# Sequence changes in a minibinder against a 2'-5' RNA ligase superfamily protein

The target was a 2'-5' RNA ligase superfamily protein.

Target sequence: MKPVENPQPSVVRLFPDYGDTVLWLNLPIDYELTGLPGDLVDELRAWELSYYASLTPEIKWKSAALATRFTEEGNRLAQRVADELGPGFEIEFRSYEEGVPTRRFRGIAAANATAVAAFTALVTESRDERLRISDAVASSGQGGITGWYAYAPRSGSVFESPPAGQE

Starting binder sequence: SLDLTGWKKYEFEIDDHSHIAYQNEDNDVYIIIIDDNTNEIVFEAYMKRATEKSFLQLIKQVKDDGQPEVIVKGLERFYDILFKQ

Folding the sequences together gives this model.
Amino acid sequence: MKPVENPQPSVVRLFPDYGDTVLWLNLPIDYELTGLPGDLVDELRAWELSYYASLTPEIKWKSAALATRFTEEGNRLAQRVADELGPGFEIEFRSYEEGVPTRRFRGIAAANATAVAAFTALVTESRDERLRISDAVASSGQGGITGWYAYAPRSGSVFESPPAGQE
Amino acid sequence: SLDLTGWKKYEFEIDDHSHIAYQNEDNDVYIIIIDDNTNEIVFEAYMKRATEKSFLQLIKQVKDDGQPEVIVKGLERFYDILFKQ
């Protein structure tokens, strides 16, 4: 393995956003497709549920302490996912806690070859689908679209899913 | 071309713009906003498995870009229709 020959890891984003998963590329990643250990998946699900329970109906934190716990647990789980995937992947976590910068987590050596293979395939599929969506939006919004895109023709502006924890 | 067969349709008019959204059972959403005076599309969006948060993120990006108020108002009304009813 030569890290120098792969200077750009594939980025997987970690955040809850009502998608039945907290793992994202341009689209949510179903846990059954990840090859991640069942106990880790259970913790990711629990973290997602704890996030929703920490919000008021106006989608604001019930307390600052709950926001801090969300950040701390997200950091821990991001590192665990990174450890499964090793240095070819980077887990990006942007906490919803105010003032917390985006963090990136990377494993030293892949602990889970099944998950590496699964995420590699998902990254390839996601890139191909994003290219199709971008082409479809530019040409007339047709075809097998995944993720979300928007286009305002008069200004030429393109809008797409933001990275985790921002905007 | 998206096949919108069987999708639920929502529509309304704001300031001479037709606002149309289609929604399926998986909460995929297709939105189109048309300037009725020119028949030109001024906004188009496709969202796979739209969520309340992803829709609010779309609105924020559109606002931050400085898009016309008629587009923003239309998206805010679709947000209410799709997620607050």

Every structure and binding effect described here was predicted by computation, and none was measured.

## 1. Positions 44, 46, 62 and 67

The first round changed binder glutamate 44 to lysine, tyrosine 46 to leucine, valine 62 to threonine and glutamine 67 to isoleucine, and the predicted effect was negative. In the starting design, Glu44 and Tyr46 lay on the fourth strand and formed backbone hydrogen bonds with target Tyr151 and Tyr149. Binder Val62 and Gln67 rested against target Phe159, and Gln67 also hydrogen-bonded to target Ser155.

The variant could not be placed reliably on the target. Isoleucine cannot form a side-chain hydrogen bond, and threonine adds polarity beside an aromatic ring, but neither was isolated as the cause. The starting design remained the parent sequence.

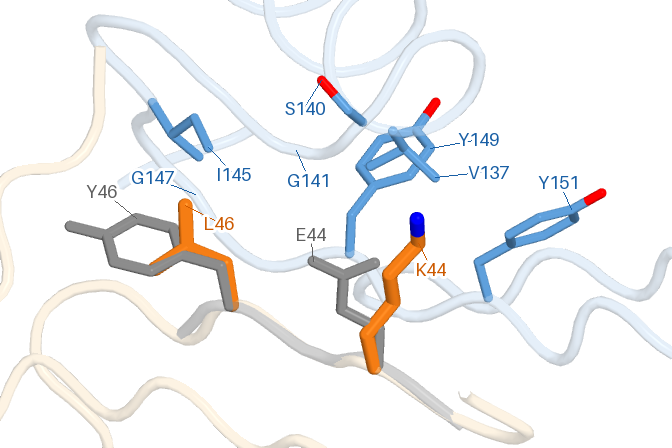
Glutamate 44 to lysine and tyrosine 46 to leucine, overlaid on the earlier pose, with old side chains gray, new ones orange and target residues, including Tyr149 and Tyr151, blue. Here and below, any dashes link polar atoms that lie close in one sampled model; the text follows the consensus of the predictions, so the two can differ.

## 2. Positions 37, 40, 61 and 84

Changing asparagine 37 to phenylalanine, glutamate 40 to asparagine, glutamine 61 to alanine and lysine 84 to leucine was predicted to be strongly beneficial. The binder shifted, and loop position 37, previously without a stable partner, now lay against target Tyr51, Leu55, Ile59, Trp61 and Tyr96, a hydrophobic patch well suited to a phenyl ring. Position 40 exchanged a salt bridge with target Arg154 for contact with target Phe15 and hydrogen bonds to Asp17 and Tyr96. Between them, binder Thr38 left target Arg154 for Arg94 and Tyr96.

Binder Ala61 gave up a hydrogen bond to the backbone of target Glu160, and position 84 made no lasting contact before or after. The loop changes were therefore the likeliest source of the gain, although their shares could not be separated. All four changes entered the parent sequence.

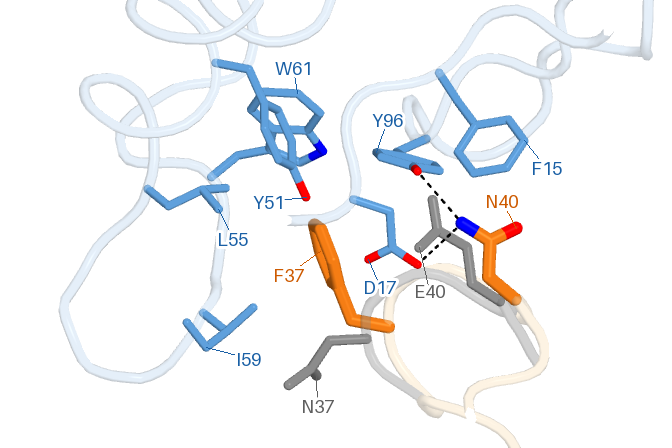
Glutamate 40 to asparagine and asparagine 37 to phenylalanine near target Asp17, Trp61 and Tyr96, with the old binder overlaid on the new pose.

## 3. Position 19

Histidine 19 to asparagine was predicted to be highly damaging and was not kept. His19, on the binder's second strand, had no persistent contact with the target, yet the variant lacked a dependable binding pose. The contacts did not explain this result.

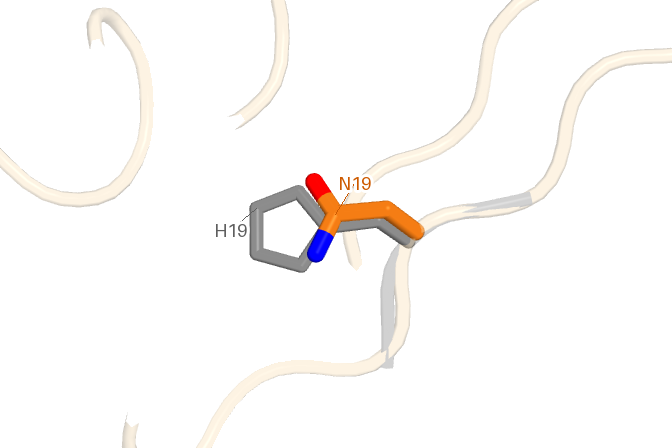
Histidine 19 to asparagine, overlaid on the earlier pose, with no target residue near enough to draw.

## 4. Positions 45, 47, 61 and 67

A variant combining alanine 45 to arginine, methionine 47 to arginine, alanine 61 to leucine and glutamine 67 to histidine came out far behind in the prediction. In the parent sequence, Ala45 sat against target Ala150 and Met47 against target Trp148, while Ala61 only grazed the target and Gln67 engaged its Ser155 and Phe159. No convincing complex emerged, plausibly because long, charged arginines suited the nonpolar face of the target strand poorly.

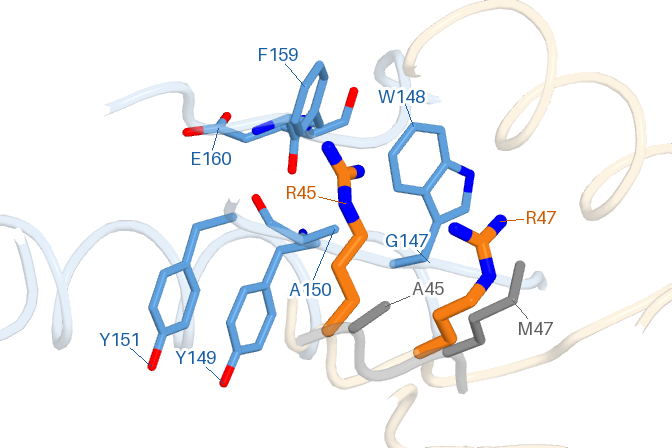
Alanine 45 to arginine and methionine 47 to arginine, overlaid on the earlier pose beside target Trp148 and Ala150.

## 5. Positions 43, 44, 49 and 58

The predicted effect of phenylalanine 43 to tyrosine, glutamate 44 to asparagine, arginine 49 to lysine and leucine 58 to valine was strongly negative. Binder Phe43 had touched target Ala150 and Phe159, and Glu44 had hydrogen-bonded to target Tyr151. Binder Arg49 had met target Gly144 and Thr146, and Leu58 had leaned on target Trp148. The variant's placement was uncertain. Though chemically modest, these changes may together have loosened packing along much of the interface.

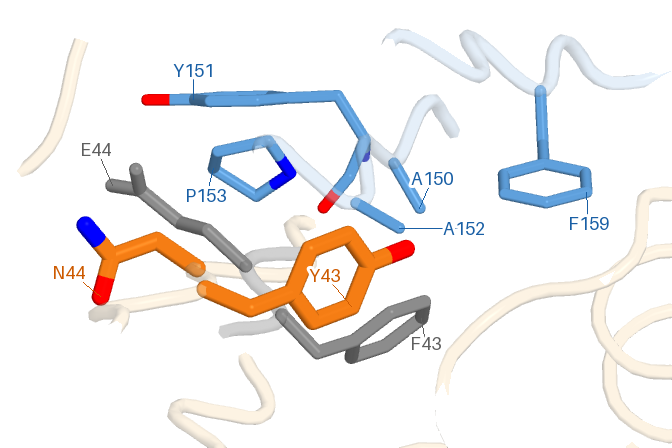
Phenylalanine 43 to tyrosine and glutamate 44 to asparagine, overlaid on the earlier pose near target Tyr151 and Phe159.

## 6. Positions 37, 46, 48 and 61

With phenylalanine 37 changed to tyrosine, tyrosine 46 to phenylalanine, lysine 48 to isoleucine and alanine 61 to glycine, the binder greatly underperformed in silico. Its Phe37 had occupied the hydrophobic patch, while Tyr46 and Lys48 had paired with the backbone of target Tyr149 and Gly147. No reliable pose was found. A hydroxyl in the patch or a flexible glycine in the binder's first helix could each have contributed.

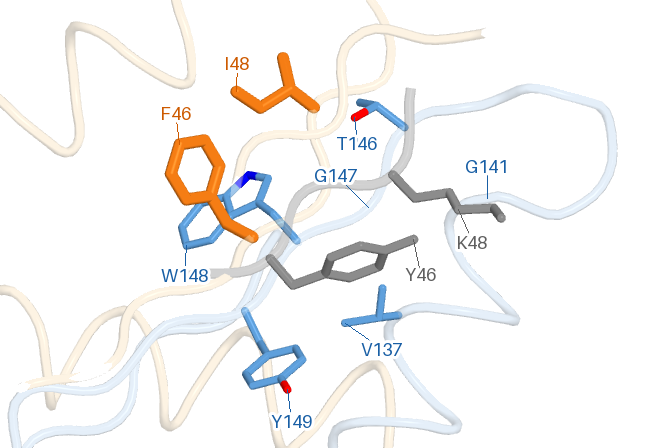
Lysine 48 to isoleucine and tyrosine 46 to phenylalanine, overlaid on the earlier pose beside target Val137, Gly147 and Tyr149.

## 7. Positions 37, 43, 45 and 46

This round changed phenylalanine 37 to isoleucine, phenylalanine 43 to leucine, alanine 45 to glutamine and tyrosine 46 to lysine, a combination predicted to be severely deleterious. It removed the rings that had met the hydrophobic patch and target Phe159, Val137 and Tyr149, and put a larger, polar group opposite target Ala150. Lost nonpolar packing was a reasonable explanation, though the complex was too uncertain to confirm it.

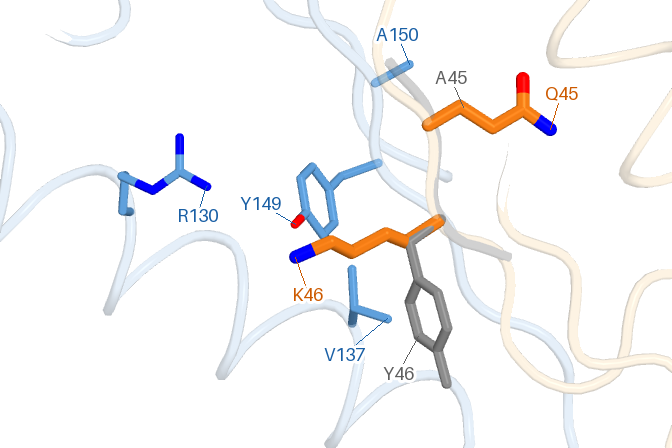
Tyrosine 46 to lysine and alanine 45 to glutamine, overlaid on the earlier pose near target Val137, Tyr149 and Ala150.

## 8. Positions 5, 37 and 49

Threonine 5 to serine, phenylalanine 37 to asparagine and arginine 49 to lysine together had a large negative predicted effect. Binder Thr5 had no regular partner, whereas Arg49 had lain against target Gly144. Restoring the original asparagine at position 37 withdrew the ring from the hydrophobic patch, a likely but unproven reason that the variant found no well-defined pose.

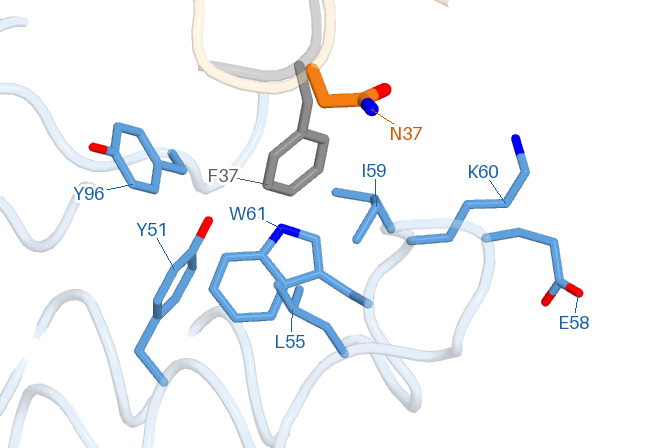
Phenylalanine 37 to asparagine, overlaid on the earlier pose among target Tyr51, Leu55, Ile59, Trp61 and Tyr96.

## 9. Position 46

Tyrosine 46 to methionine came out far ahead in the prediction. Met46 preserved the backbone pairing and packing with target Tyr149 but no longer touched target Val137, which binder Lys48 now contacted. Elsewhere, binder Asn40 gained a hydrogen bond to target Arg94 and binder Arg49 reached target Ile145, while binder Phe43 lost contact with target Phe159.

A flexible, unbranched side chain may have covered the target's tyrosine while letting neighbouring residues settle more closely than a rigid ring allowed. Met46 joined the parent sequence.

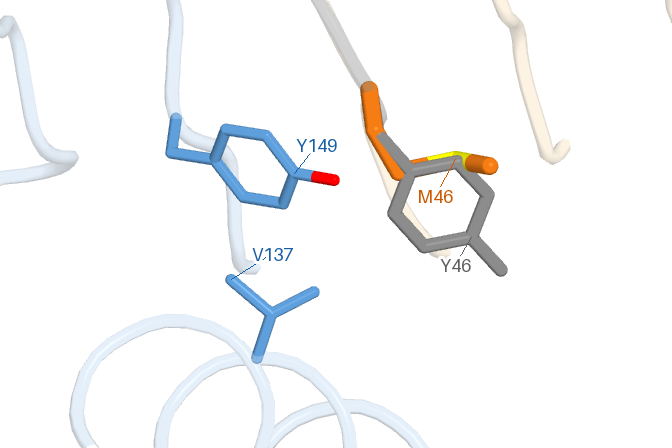
Tyrosine 46 to methionine beside target Val137 and Tyr149.

## 10. Positions 40, 43 and 61

Changing asparagine 40 to tyrosine, phenylalanine 43 to serine and alanine 61 to tyrosine was predicted to be very damaging. Binder Asn40 had hydrogen-bonded to target Asp17, Arg94 and Tyr96, an arrangement that a bulky ring was unlikely to reproduce. Serine offered little to replace the packing of binder Phe43 against target Ala150 and Ala152, and Tyr61 added bulk near target Trp148. Without a trustworthy pose, these explanations remained tentative.

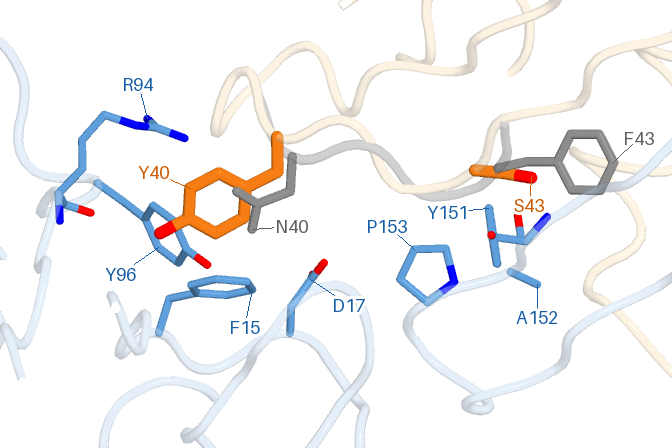
Asparagine 40 to tyrosine and phenylalanine 43 to serine, overlaid on the earlier pose near target Asp17, Tyr96 and Ala152.

## 11. Position 40

Asparagine 40 to aspartate underperformed the parent sequence in silico by a wide margin. The residue left target Phe15, Asp17, Arg94 and Tyr96, instead forming a salt bridge with target Arg13 and touching Asn26. Binder Phe37 also moved, from target Tyr51, Leu55 and Ile59 to Phe15 and Arg94.

Aspartate resembles asparagine in size, but its side chain is negative and cannot donate a hydrogen bond. Repulsion from target Asp17 probably displaced the loop, and the new salt bridge did not compensate.

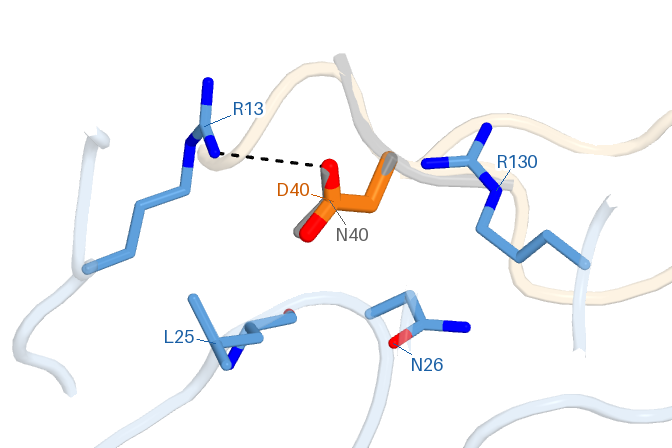
Asparagine 40 to aspartate near target Arg13 and Asn26, with the old binder overlaid on the new pose.

## 12. Positions 38, 40, 42 and 46

Threonine 38 to histidine, asparagine 40 to aspartate, valine 42 to tryptophan and methionine 46 to valine were jointly predicted to be strongly deleterious. The binder shifted, and position 38 lost target Arg94 and Tyr96, merely brushing Arg104. Binder Asp40 replaced Asp35 as the salt-bridge partner of target Arg154, and binder Phe37 lost target Tyr51. Trp42 still touched target Arg154 and Val46 still paired with target Tyr149, suggesting that the damage lay mainly in the loop.

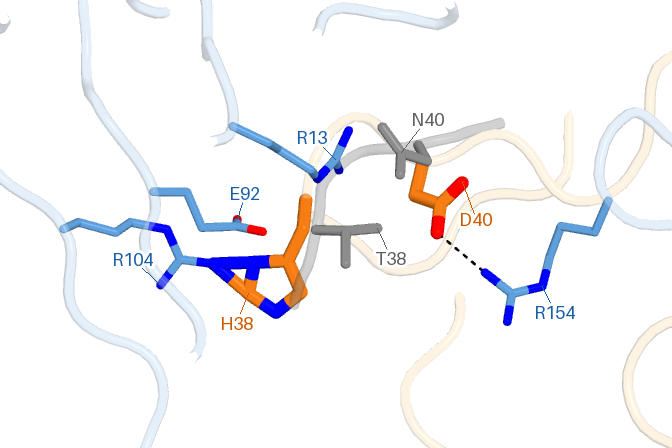
Asparagine 40 to aspartate and threonine 38 to histidine near target Arg104 and Arg154, with the old binder overlaid on the new pose.

## 13. Positions 35, 40, 49 and 57

The variant carrying aspartate 35 to valine, asparagine 40 to isoleucine, arginine 49 to lysine and glutamine 57 to leucine finished far behind in the prediction. Valine removed a negative charge near target Asp17, but also the salt bridge to target Arg154, and isoleucine could not supply the hydrogen bonds of Asn40. Binder Arg49 had touched target Gly144 and Ile145, and Gln57 had touched target Pro162. No credible pose emerged, possibly owing to the lost polar interactions.

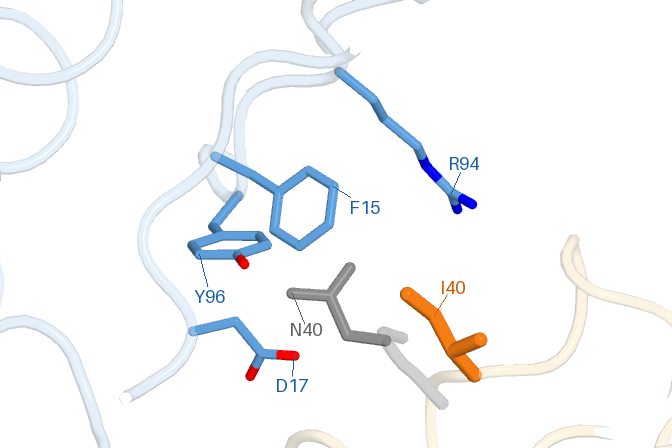
Asparagine 40 to isoleucine with target Phe15, Asp17, Arg94 and Tyr96.

## 14. Position 46

For methionine 46 to phenylalanine, the predicted effect was negative. Phe46 kept the backbone bond to target Tyr149, but its ring lay against target Val137, which binder Lys48 no longer touched. Binder Arg49 lost target Gly144, and binder Ser54 lost its hydrogen bond to target Thr146. Added contacts from binder Phe43 and Glu44 did not make up the difference. As with tyrosine, a ring here appeared to hinder the fit of nearby residues.

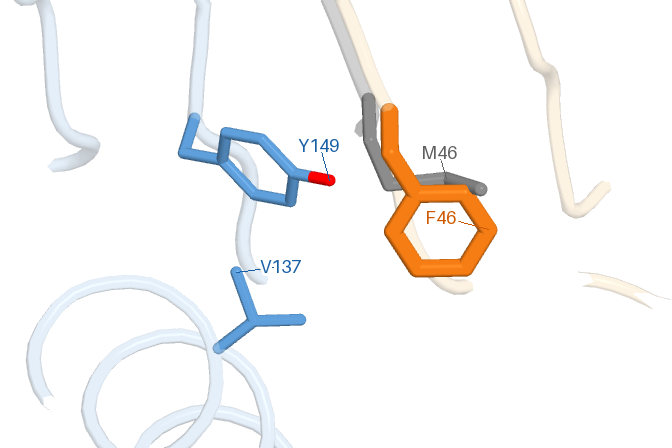
Methionine 46 to phenylalanine beside target Val137 and Tyr149.

## 15. Position 37

Phenylalanine 37 to glutamine was predicted to be highly deleterious. With a polar amide replacing the ring that had occupied the hydrophobic patch, the binder could no longer be positioned with confidence. Because the change was made alone, it directly supported the importance of Phe37, probably through burial of nonpolar surface.

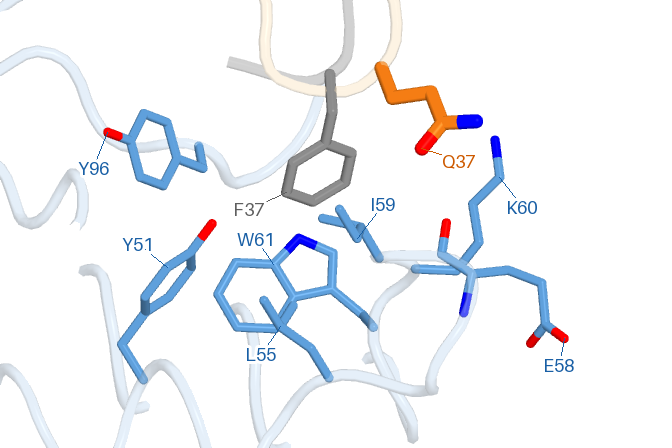
Phenylalanine 37 to glutamine among target Tyr51, Leu55, Ile59, Trp61 and Tyr96.

## 16. Positions 19, 53 and 54

Together, histidine 19 to asparagine, lysine 53 to glutamate and serine 54 to alanine were predicted to be advantageous. Positions 19 and 53 made no sustained target contact before or after. Ala54 lost serine's hydrogen bond to target Thr146 but stayed against it, now joined by binder Met47. Binder Arg49 left target Ile145 and hydrogen-bonded to the backbone of target Gly141, while binder Lys48 lost its backbone bond to target Thr146.

Alanine may have stabilised the binder's first helix, but no single change could be credited. The contacts did not reveal why Asn19, damaging in round 3, was tolerated in this background. All three changes were carried forward.

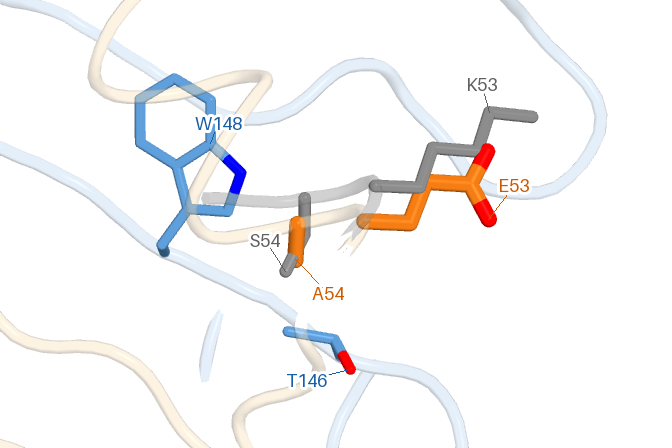
Serine 54 to alanine and lysine 53 to glutamate, with target Thr146 and Trp148.

## 17. Position 38

Threonine 38 to isoleucine had a strongly negative predicted effect, and the parent sequence was retained. Thr38 had rested on target Tyr96 and formed a backbone hydrogen bond with target Arg94, whereas the variant had no reliable pose. Isoleucine could in principle keep that bond, so its greater bulk or missing hydroxyl may have disturbed the loop.

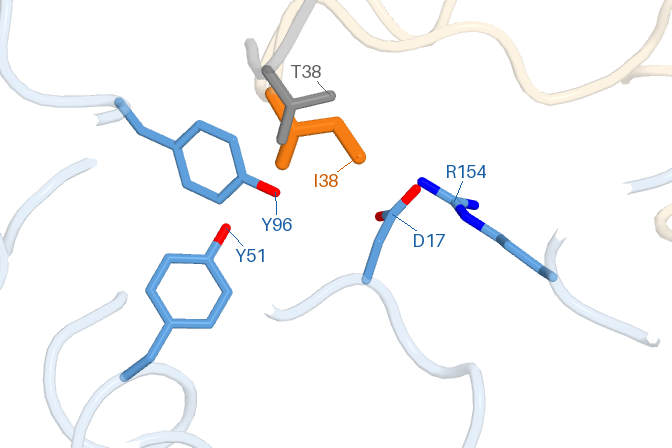
Threonine 38 to isoleucine, overlaid on the earlier pose near target Asp17, Tyr51, Tyr96 and Arg154.

## The final design and the target's preferences

The best design combined the changes from rounds 2, 9 and 16. It far outperformed the starting design in silico, and its interface was modelled with confidence.

Final binder sequence: SLDLTGWKKYEFEIDDHSNIAYQNEDNDVYIIIIDDFTNNIVFEAMMKRATEEAFLQLIKAVKDDGQPEVIVKGLERFYDILFLQ

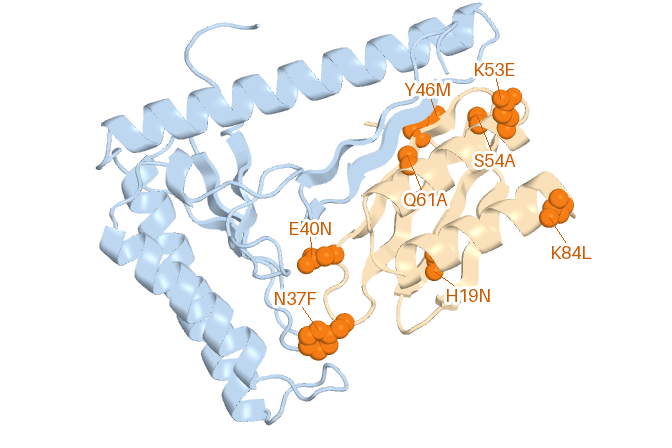
The final complex, with the target pale blue, the binder pale orange and side chains that differ from the start as orange spheres.

The predictions favored a binder loop with phenylalanine at position 37 for the hydrophobic patch, a compact threonine at 38 against target Tyr96, and a neutral asparagine at 40 to bond with target Asp17, Arg94 and Tyr96. They also favored a strand pairing through positions 44, 46 and 48 with target Tyr151, Tyr149 and Gly147, with flexible methionine at 46.

Less directly tested were the nonpolar binder residues Phe43, Ala45, Met47, Ala54, Leu58 and Val62, which covered target Thr146, Trp148, Ala150 and Phe159, and the polar binder residues Asp35, Asp65 and Gln67, which engaged target Arg154, Ser155 and Ser157. Single changes argued against glutamine at 37, isoleucine at 38, a negative charge at 40 and aromatic rings at 46. More tentatively, the predictions disfavored large polar or charged side chains at 45 and 47, which faced the nonpolar side of the target strand.